# One Minibinder, Change by Change, Against a Fido Domain-Containing Protein

The target is a bacterial Fido domain-containing protein, and this is the sequence used: MAKRPGETSYKETAFGIIPRSKLIPLEIEGIKRAWDFVLKKSAKNKLPLATSFIKKAHQVGFGWIFPELGGKFRKINVTVSKHTPPKFYFVSQEMDNFTKDLQVRIKHLPKIEDEKFINELISLLAWSHHKFLWIHPFQDYNGRIGRLLINIILLNLNLPPIELKVETTAGRKKYVKALQLADSHNYIKLENIFNSAIDEMANELNSKK
The binder is a 64-residue minibinder, and it starts as: MEKTLKEVYAEVMASGSPEDKAYLEKFNPSTIEYFDEYLKENPDDEDISTLVIEDGSLVLRARY

The predicted pose of the binder on its target:
Amino acid sequence: MAKRPGETSYKETAFGIIPRSKLIPLEIEGIKRAWDFVLKKSAKNKLPLATSFIKKAHQVGFGWIFPELGGKFRKINVTVSKHTPPKFYFVSQEMDNFTKDLQVRIKHLPKIEDEKFINELISLLAWSHHKFLWIHPFQDYNGRIGRLLINIILLNLNLPPIELKVETTAGRKKYVKALQLADSHNYIKLENIFNSAIDEMANELNSKK
Amino acid sequence: MEKTLKEVYAEVMASGSPEDKAYLEKFNPSTIEYFDEYLKENPDDEDISTLVIEDGSLVLRARY
Repeated sequence: MAKRPGETSYKETAFGIIPRSKLIPLEIEGIKRAWDFVLKKSAKNKLPLATSFIKKAHQVGFGWIFPELGGKFRKINVTVSKHTPPKFYFVSQEMDNFTKDLQVRIKHLPKIEDEKFINELISLLAWSHHKFLWIHPFQDYNGRIGRLLINIILLNLNLPPIELKVETTAGRKKYVKALQLADSHNYIKLENIFNSAIDEMANELNSKK
Repeated sequence: MEKTLKEVYAEVMASGSPEDKAYLEKFNPSTIEYFDEYLKENPDDEDISTLVIEDGSLVLRARY
């Protein structure tokens, strides 16, 4: 497939060099493909919370657009806001450590009937979402995959997916600010965002009665 | 004023590490020109990462 090594670029796709306005619909289809892949896997078994599964989801969603980037960890160092993520050559180890920690934390959640379950779930979602984005493992689409990861966790807990409101200007500013505060170990705003999304999910379930 | 991708490319090719050169050699020259024109017209685009040189090394400035 890669007949022209060294010609892959950030905007260079399997469909050629594309203006940003034409890339947006492909990106929407990409995350839909990643979600459909996740749903198909969840119908058969619990989803593996492993680095390889996260990479596979990224590959399914974006590898058809960007063959040289999809499913592959970045090979360049990055900065995100005022944070410096791990050097690219440590990303694989950081992701393995993260997914093992996530699995342990999920295992130690209270039972769903416990009064403490919701607050501990909110804390876990905020930590895991932020930690994934803090590592910044891919060259692109980390936000989209990070939000997908939240719903992978919820599916494994037999809970409906949630939506973070990142499409509006106000919602995105609130979300970015919450992530920046989490860089300094202040999770309050990020936890509030997850609390609101869970409330909306619960309200939608009640309105279907 | 931040350097353009064309200026970053030239500086890395002149004095960058082998790894940084290899990363930039993946870019089609027309893609470099396209990105510089796009960034000039859209300086505050939140969804586009930029390439910069920090402490002599190529770094991708990404956003959440």

Every structure described here is computed, and so is every verdict on whether a change helps or hurts binding; no experiment has confirmed any of them.

## The binder's second strand and C-terminal tail

What does V59I do in the middle of the binder's strand 2? It is expected to bind about as well as the starting design, which remains the current lead. Val59 lies against the target's Val78 and Thr79. Ile59 keeps both neighbors and adds Asn77, though the whole pose shifts a little. The two side chains are both oily and branched, differing by one carbon, which probably explains why so little changes.

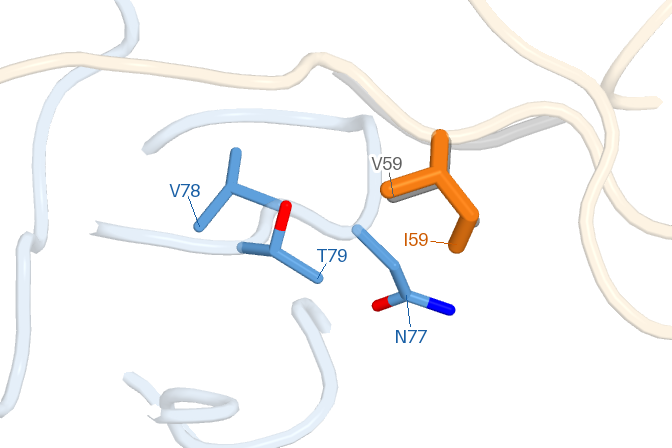
Close-up of the binder mutation V59I beside target residues Asn77, Val78 and Thr79, with the old side chain in gray, the new one in orange and the target's residues in blue. These views use one predicted model apiece and draw its polar contacts as dashes; the text goes by what most predictions agree on, which may be fewer bonds.

How does the double mutation L51M/Y64F fare, with one change in strand 1 and the other at the binder's last residue? It is expected to be a weaker binder, so the lead is unchanged. In the lead, Leu51 only grazes the target's Ile76. Tyr64 does much more: it nestles against Val80, Leu133 and Leu179, its side chain hydrogen-bonds to Asp183, and its backbone hydrogen-bonds to Arg172. The mutant's pose is too uncertain for its contacts to be read. Phenylalanine has no hydroxyl, so losing the bond to Asp183 may be part of the cost, but the two mutations are not separated.

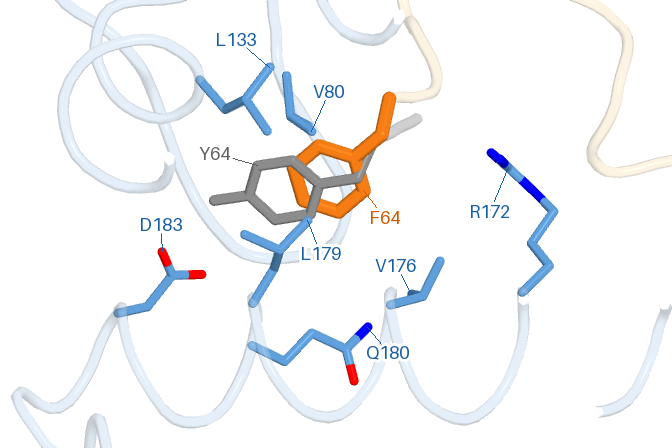
Close-up of the binder mutation Y64F, with target residues including Val80, Leu133, Arg172, Leu179 and Asp183.

Can neighboring residues in strand 2 trade sizes, as in L58V/V59L? This pair is expected to be a weaker binder, and the current lead stays in place. Leu58 rests on the target's Ile76, while Val59 covers Val78 and Thr79. No reliable placement emerges for the mutant, so its new contacts are unknown. Both positions stay oily, which suggests that the fit of each side chain matters here as well as its greasiness. Which of the two swaps does the harm is not shown.

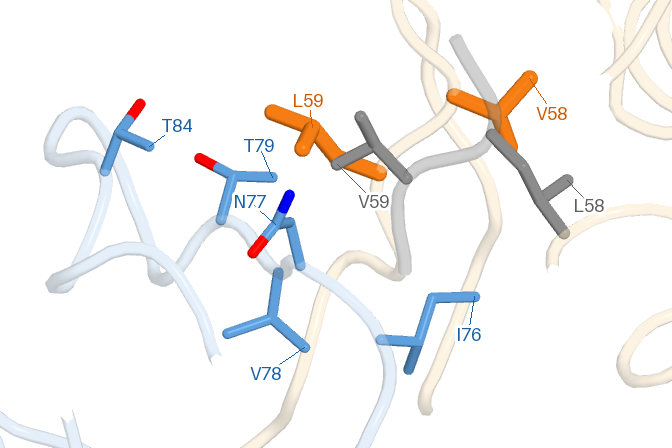
Close-up of the binder mutations L58V and V59L, with target residues including Ile76, Asn77, Val78 and Thr79.

What if the small residue near the tail grows, through A62L? The mutant is expected to be a weaker binder and is not carried forward. Ala62 pairs with the target's Thr79 through a backbone-to-backbone hydrogen bond, and its small side chain touches His136. Where Leu62 would settle is unclear from the prediction. Leucine is much bulkier than alanine, so crowding is a plausible reason, though not one that can be seen directly.

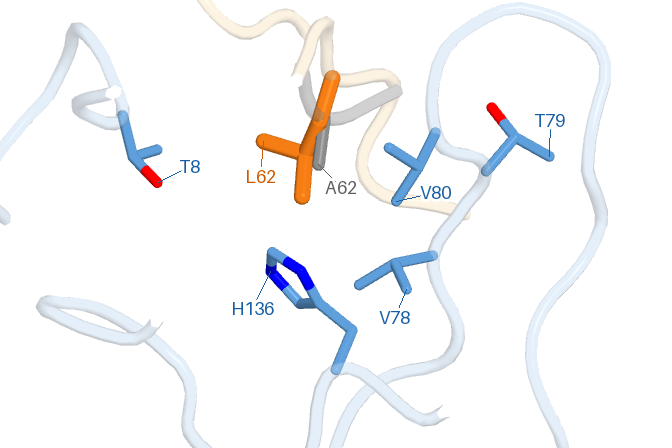
Close-up of the binder mutation A62L, with target residues including Thr79, Val80 and His136.

Does the picture differ when A62L comes with a new acid in the loop before strand 1, as S49D/A62L? This combination, too, is expected to be a weaker binder, leaving the lead as it was. Ser49 has no lasting contact with the target, and Ala62 has the Thr79 and His136 contacts just described. The mutant's pose is again unresolved. Since A62L alone is already predicted to weaken binding, the pair says little about S49D.

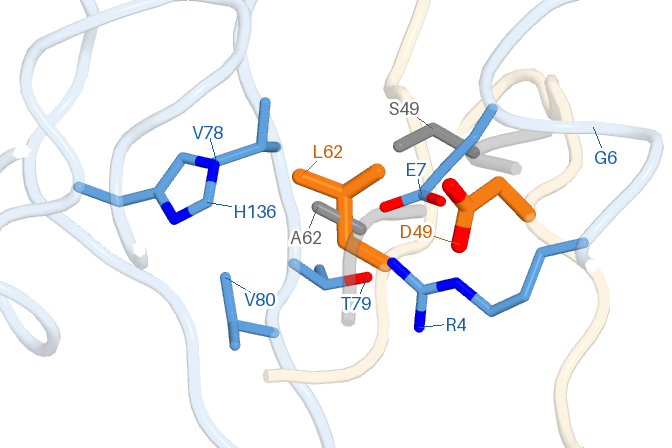
Close-up of the binder mutations S49D and A62L, with target residues including Arg4, Glu7, Thr79 and His136.

## Helix 2 and the loop after it

What does K26Y do in the loop that follows helix 2? It is expected to be neither a stronger nor a weaker binder to any clear degree, and the lead is kept. Lys26 merely brushes the target's Gly6 and Thr8. Tyr26 lies against Glu68 instead, while the pose shifts and the binder's Ala62 loses its touch on His136. A new contact in one place and a lost one in another may roughly cancel.

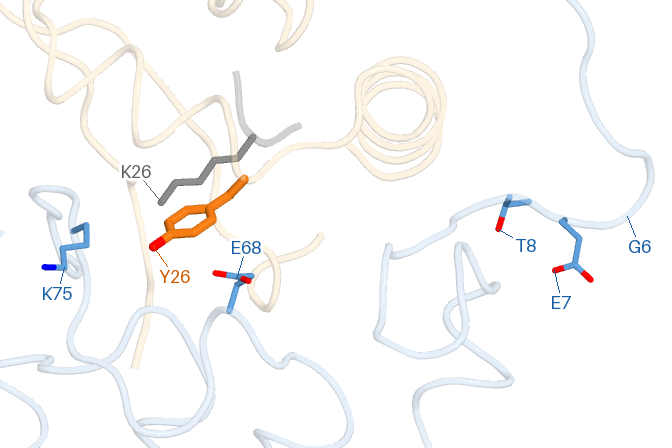
Close-up of the binder mutation K26Y, with target residues including Gly6, Thr8, Glu68 and Lys75.

Can a flexible, oily side chain stand in for the tyrosine on helix 2, as in Y23M? The mutant is expected to be a weaker binder, so Tyr23 stays. Tyr23 sits against the target's Ile76 and Gln139 and also hydrogen-bonds to Gln139. The prediction does not place Met23 with any confidence. Methionine can still offer an oily surface, but it lacks tyrosine's hydroxyl, so the lost polar contact is a reasonable suspect.

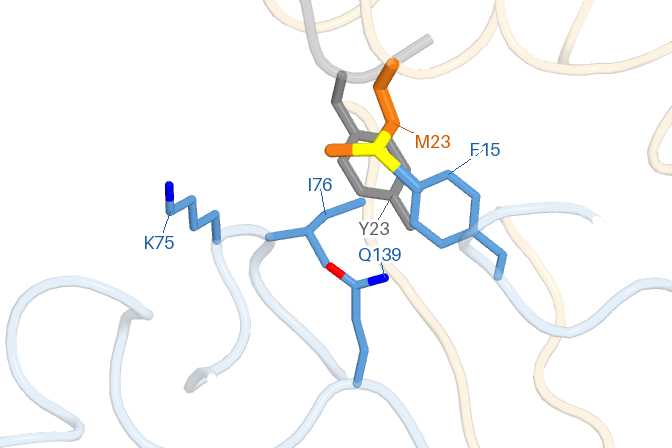
Close-up of the binder mutation Y23M, with target residues Phe15, Lys75, Ile76 and Gln139.

## Helix 3 and its surroundings

What follows from F35Q, an oily ring replaced by a polar chain on helix 3? This mutant is expected to be a stronger binder, and it becomes the current lead. Phe35 leans on the target's Lys11; Gln35 rests on Tyr10 instead. A polar side chain may simply suit this mixed, partly charged patch better than a greasy ring, although one exchanged contact is thin evidence for that.

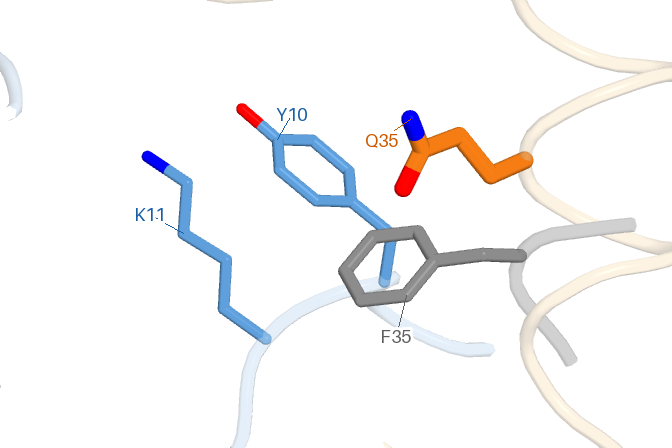
Close-up of the binder mutation F35Q, with target residues Tyr10 and Lys11.

With Gln35 in place, what does S49E bring to the loop before strand 1? It is expected to bind about as well as the current lead, which is retained. Ser49 only skims the target's Tyr10. Glu49 ends up near Asp140, another negative charge, and elsewhere the binder's Arg63 comes close to the target's Arg172 while Thr31 loses Ile17. Like charges repel, so none of this looks helpful, yet the predicted cost is too small to notice.

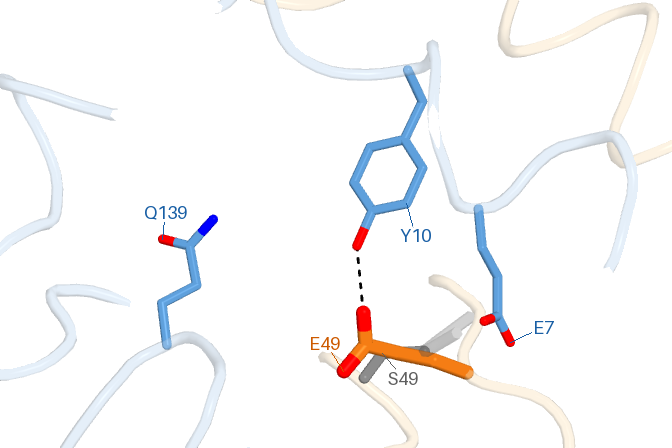
Close-up of the binder mutation S49E, with target residues Glu7, Tyr10 and Gln139.

How does P18E/Y34A perform, with one change on helix 2 and one on helix 3? The pair is expected to be a stronger binder, and both mutations enter the lead. Residue 18 has no steady contact with the target before or after. Tyr34 lies on the target's Thr8, whereas Ala34 just grazes Thr8, Ser9, Tyr10 and Ile17. Elsewhere, the binder's Tyr64 gains contact with Asp183, Tyr23 no longer rests on Gln139, and Arg63 sits near the like-charged Arg172. These contacts do not plainly account for the gain, and the pair cannot tell us which mutation deserves credit.

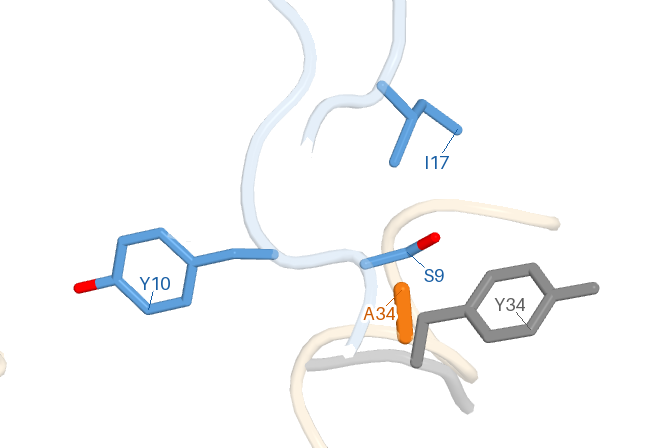
Close-up of the binder mutation Y34A, with the old binder laid onto the new pose and target residues Ser9, Tyr10 and Ile17 drawn.

## The tail and its pocket

What is left of the tail's grip after R63K/Y64A? The double mutant is expected to be a far weaker binder, and the lead does not change. Arg63 sits near the target's Arg172, and Lys63 has no steady contact. Tyr64 touches Val80, Leu133, Leu179, Gln180 and Asp183, with a side-chain hydrogen bond to Asp183 and a backbone one to Arg172. Ala64 only skims Val80 and Arg172. Alanine has neither ring nor hydroxyl, so the emptied pocket is the likelier culprit, though R63K was not tried alone.

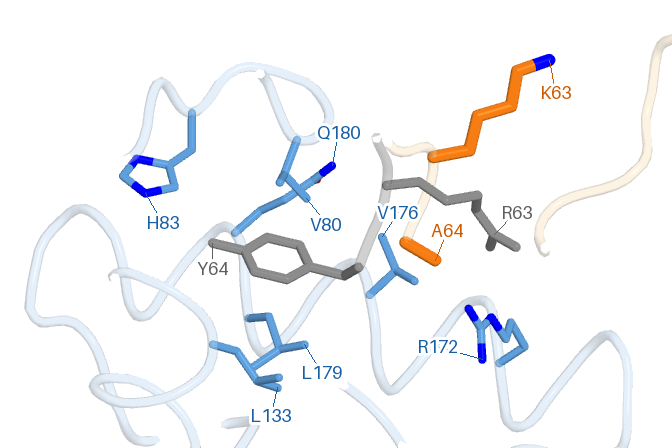
Close-up of the binder mutations R63K and Y64A, with target residues including Val80, Leu133, Arg172, Leu179 and Gln180.

## The loop between helix 3 and strand 1

Does the loop need its acid, or will an oily residue do, as in D45V? The mutant is expected to be a weaker binder and is set aside. Asp45 forms a salt bridge with the target's Arg20; Val45 has no steady contact. The binder's Tyr38 picks up Ser9, but Ile48 lets go of Tyr10, and Arg63 moves away from Arg172. Valine carries no charge to pair with arginine, which fits the predicted loss.

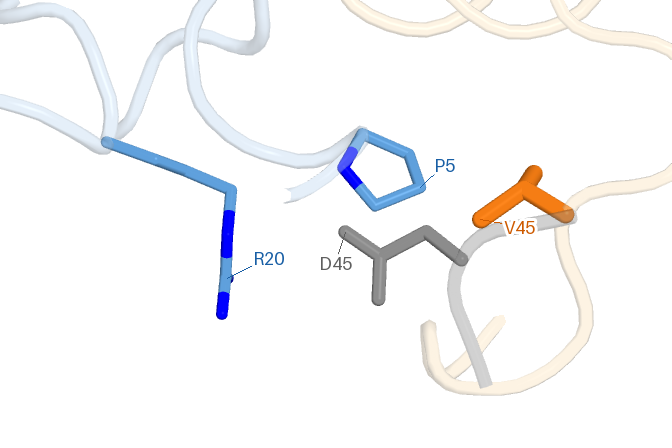
Close-up of the binder mutation D45V, with target residues Pro5 and Arg20.

How much does the isoleucine in the same loop matter, judged by I48A? Here too the mutant is expected to be a weaker binder, and Ile48 remains in the lead. Ile48 lies against the target's Tyr10, a contact that Ala48 does not keep. The binder's Asn28 gains Ile17, apparently not enough to compensate. Alanine probably offers too little oily surface to cover the tyrosine.

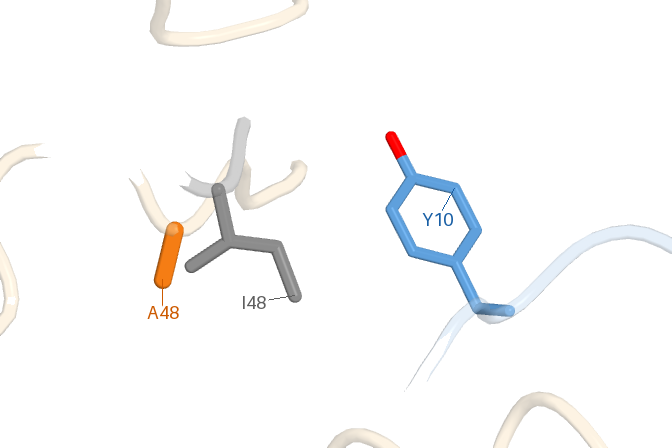
Close-up of the binder mutation I48A, with target residue Tyr10.

## The aromatic face of helix 3

What does T31Y/Y38F do, adding one ring to helix 3 and stripping the hydroxyl from another? It is expected to be a stronger binder, and both mutations join the current lead. Thr31 touches the target's Ile17, while Tyr31 covers Tyr10 and Glu12. Tyr38 contacts Thr8, Tyr10 and Arg20; Phe38 keeps the first two and gives up Arg20. The binder's Leu60 also gains Gln139, and Arg63 is no longer close to Arg172. The larger aromatic surface at residue 31 may help, but the two mutations arrive together and share the credit.

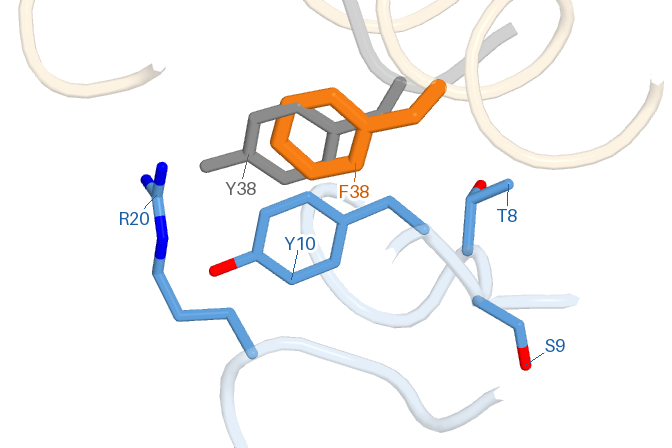
Close-up of the binder mutation Y38F, with target residues Thr8, Ser9, Tyr10 and Arg20.

## Residue 62 and the loop between helices 2 and 3

Is a more modest enlargement near the tail tolerated, as in A62V? The mutant is expected to be a far weaker binder, so Ala62 stays. Locally this looks odd: Val62 keeps the backbone pairing with the target's Thr79 and even gains Val80 and His136. The losses lie elsewhere. The binder's Asn28 loses its hydrogen bond to Glu12, Glu41 loses one to Thr8, and Glu37 no longer touches Thr8. Extra bulk at residue 62 may be accommodated only at the expense of the helix 3 side.

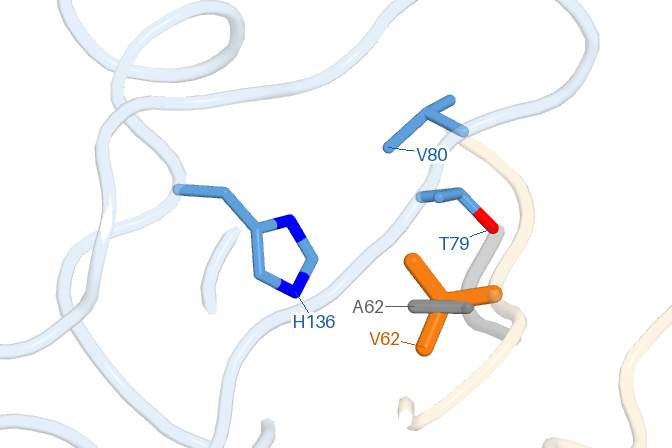
Close-up of the binder mutation A62V, with target residues Thr79, Val80 and His136.

What happens when the lysine after helix 2 becomes a short polar residue, K26T? It is expected to be a far weaker binder, and the lead holds. Lys26 has no steady contact, and Thr26 actually gains a hydrogen bond to the target's Lys11. The pose shifts, however. The binder's Phe27, Asn28 and Phe38 find Tyr10, Ile17 and Pro5, while Glu19 loses Phe88 and Asn28 loses both its hydrogen bond and its packing with Glu12. Those lost contacts may matter more than the new ones, but the contacts do not fully explain so large a drop.

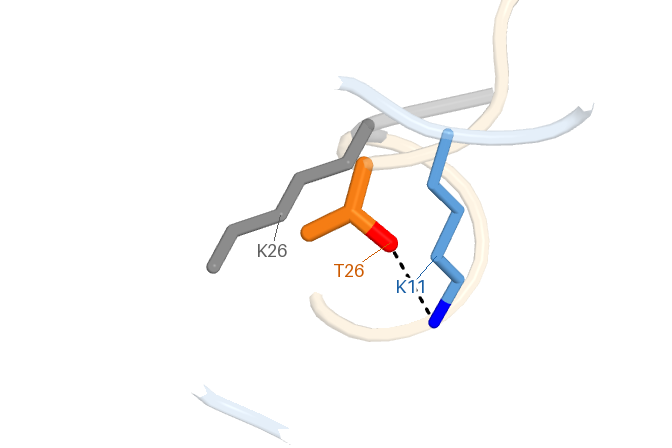
Close-up of the binder mutation K26T, with the old binder laid onto the new pose and target residue Lys11 drawn.

Can two loop residues both be trimmed, as in N28S/I48V? The pair is expected to be a far weaker binder and goes no further. Asn28 hydrogen-bonds to the target's Glu12 and rests on it; Ser28 only brushes Ile17. Ile48 covers Tyr10, and Val48 touches nothing steadily. The binder's Tyr23 regains Gln139, but Glu37 and Glu41 lose Thr8 and Asp45 loses its salt bridge with Arg20. Both replacements are shorter and may fall short of their partners, though their shares of the damage are unknown.

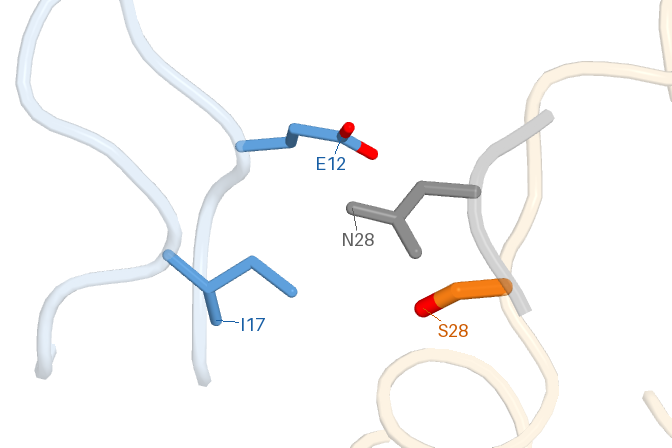
Close-up of the binder mutation N28S, with target residues Glu12 and Ile17.

How does the same serine behave beside a valine near the tail, as N28S/A62V? This mutant is also expected to be a far weaker binder, and the lead is left alone. Ser28 keeps the hydrogen bond to the target's Glu12 but not the packing. Val62 pairs through its backbone with Thr79 and Ser81 and touches Val80. Tyr23 gains Gln139 and Phe38 gains Glu7, whereas Glu37 loses Thr8, Asp45 loses Arg20 and Ile48 loses Tyr10. A62V alone already carries a large predicted penalty, so the effect of N28S stays hidden.

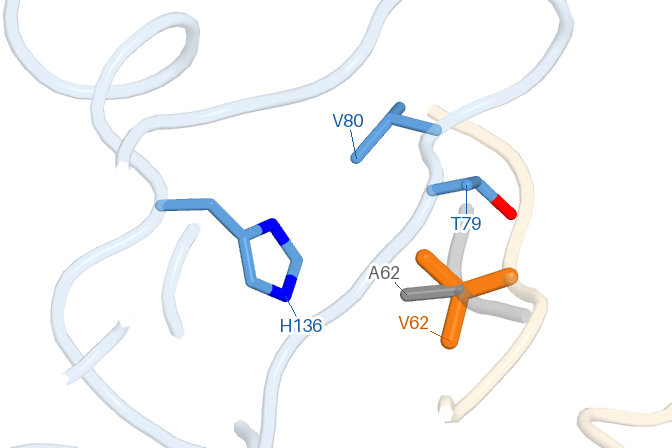
Close-up of the binder mutation A62V, with target residues Thr79, Val80 and His136.

## The whole interface

The best design overall is therefore the starting binder with P18E, T31Y, Y34A, F35Q and Y38F. It is expected to be a far stronger binder than the starting design, and its sequence is: MEKTLKEVYAEVMASGSEEDKAYLEKFNPSYIEAQDEFLKENPDDEDISTLVIEDGSLVLRARY

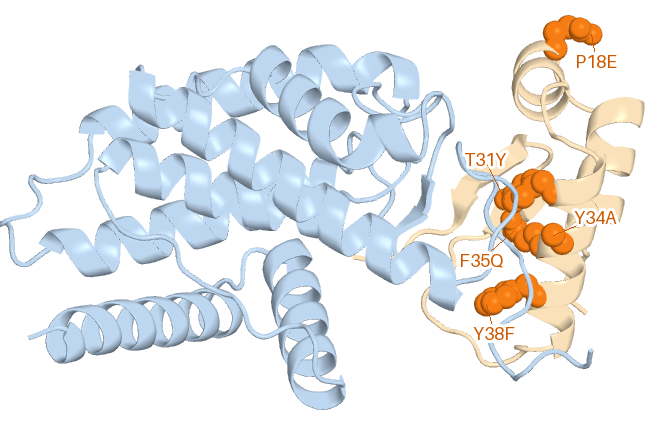
The whole final complex, with the target in pale blue, the binder in pale orange and the side chains that differ from the start shown as orange spheres.

## What this target wants from a binder

At the tail, the predictions favor a tyrosine at residue 64, whose ring fills the pocket around Val80, Leu133 and Leu179 and whose hydroxyl can reach Asp183. Both replacements tried there look worse, each alongside a second mutation. Residue 62 should stay small: leucine and valine are each predicted to hurt on their own.

Strand 2 wants oily side chains at residues 58 to 60, facing Ile76, Val78 and Thr79. Isoleucine is an acceptable substitute at 59, but the L58V/V59L swap is not favored. On helix 2, tyrosine is preferred over methionine at residue 23, near Ile76 and Gln139.

Around the target's Thr8 to Glu12, the favored set is tyrosine at 31, alanine at 34, glutamine at 35 and phenylalanine at 38. Only F35Q is supported by itself; the others improved matters in pairs. Asparagine at 28 complements Glu12, although serine was tried only in company.

In the loop, an acid at 45 answers Arg20, and isoleucine at 48 covers Tyr10; valine at the first and alanine at the second are both predicted to weaken binding. Residue 26 is a caution: tyrosine is tolerated in the early design, yet threonine looks very costly in the later one, despite gaining a hydrogen bond.

What to avoid, then, is bulk at 62, an emptied tail pocket, a lost charge at 45 and a shortened side chain at 48. A local gain should also never be judged alone, because several mutations here add a contact where they sit and are still predicted to bind far more weakly.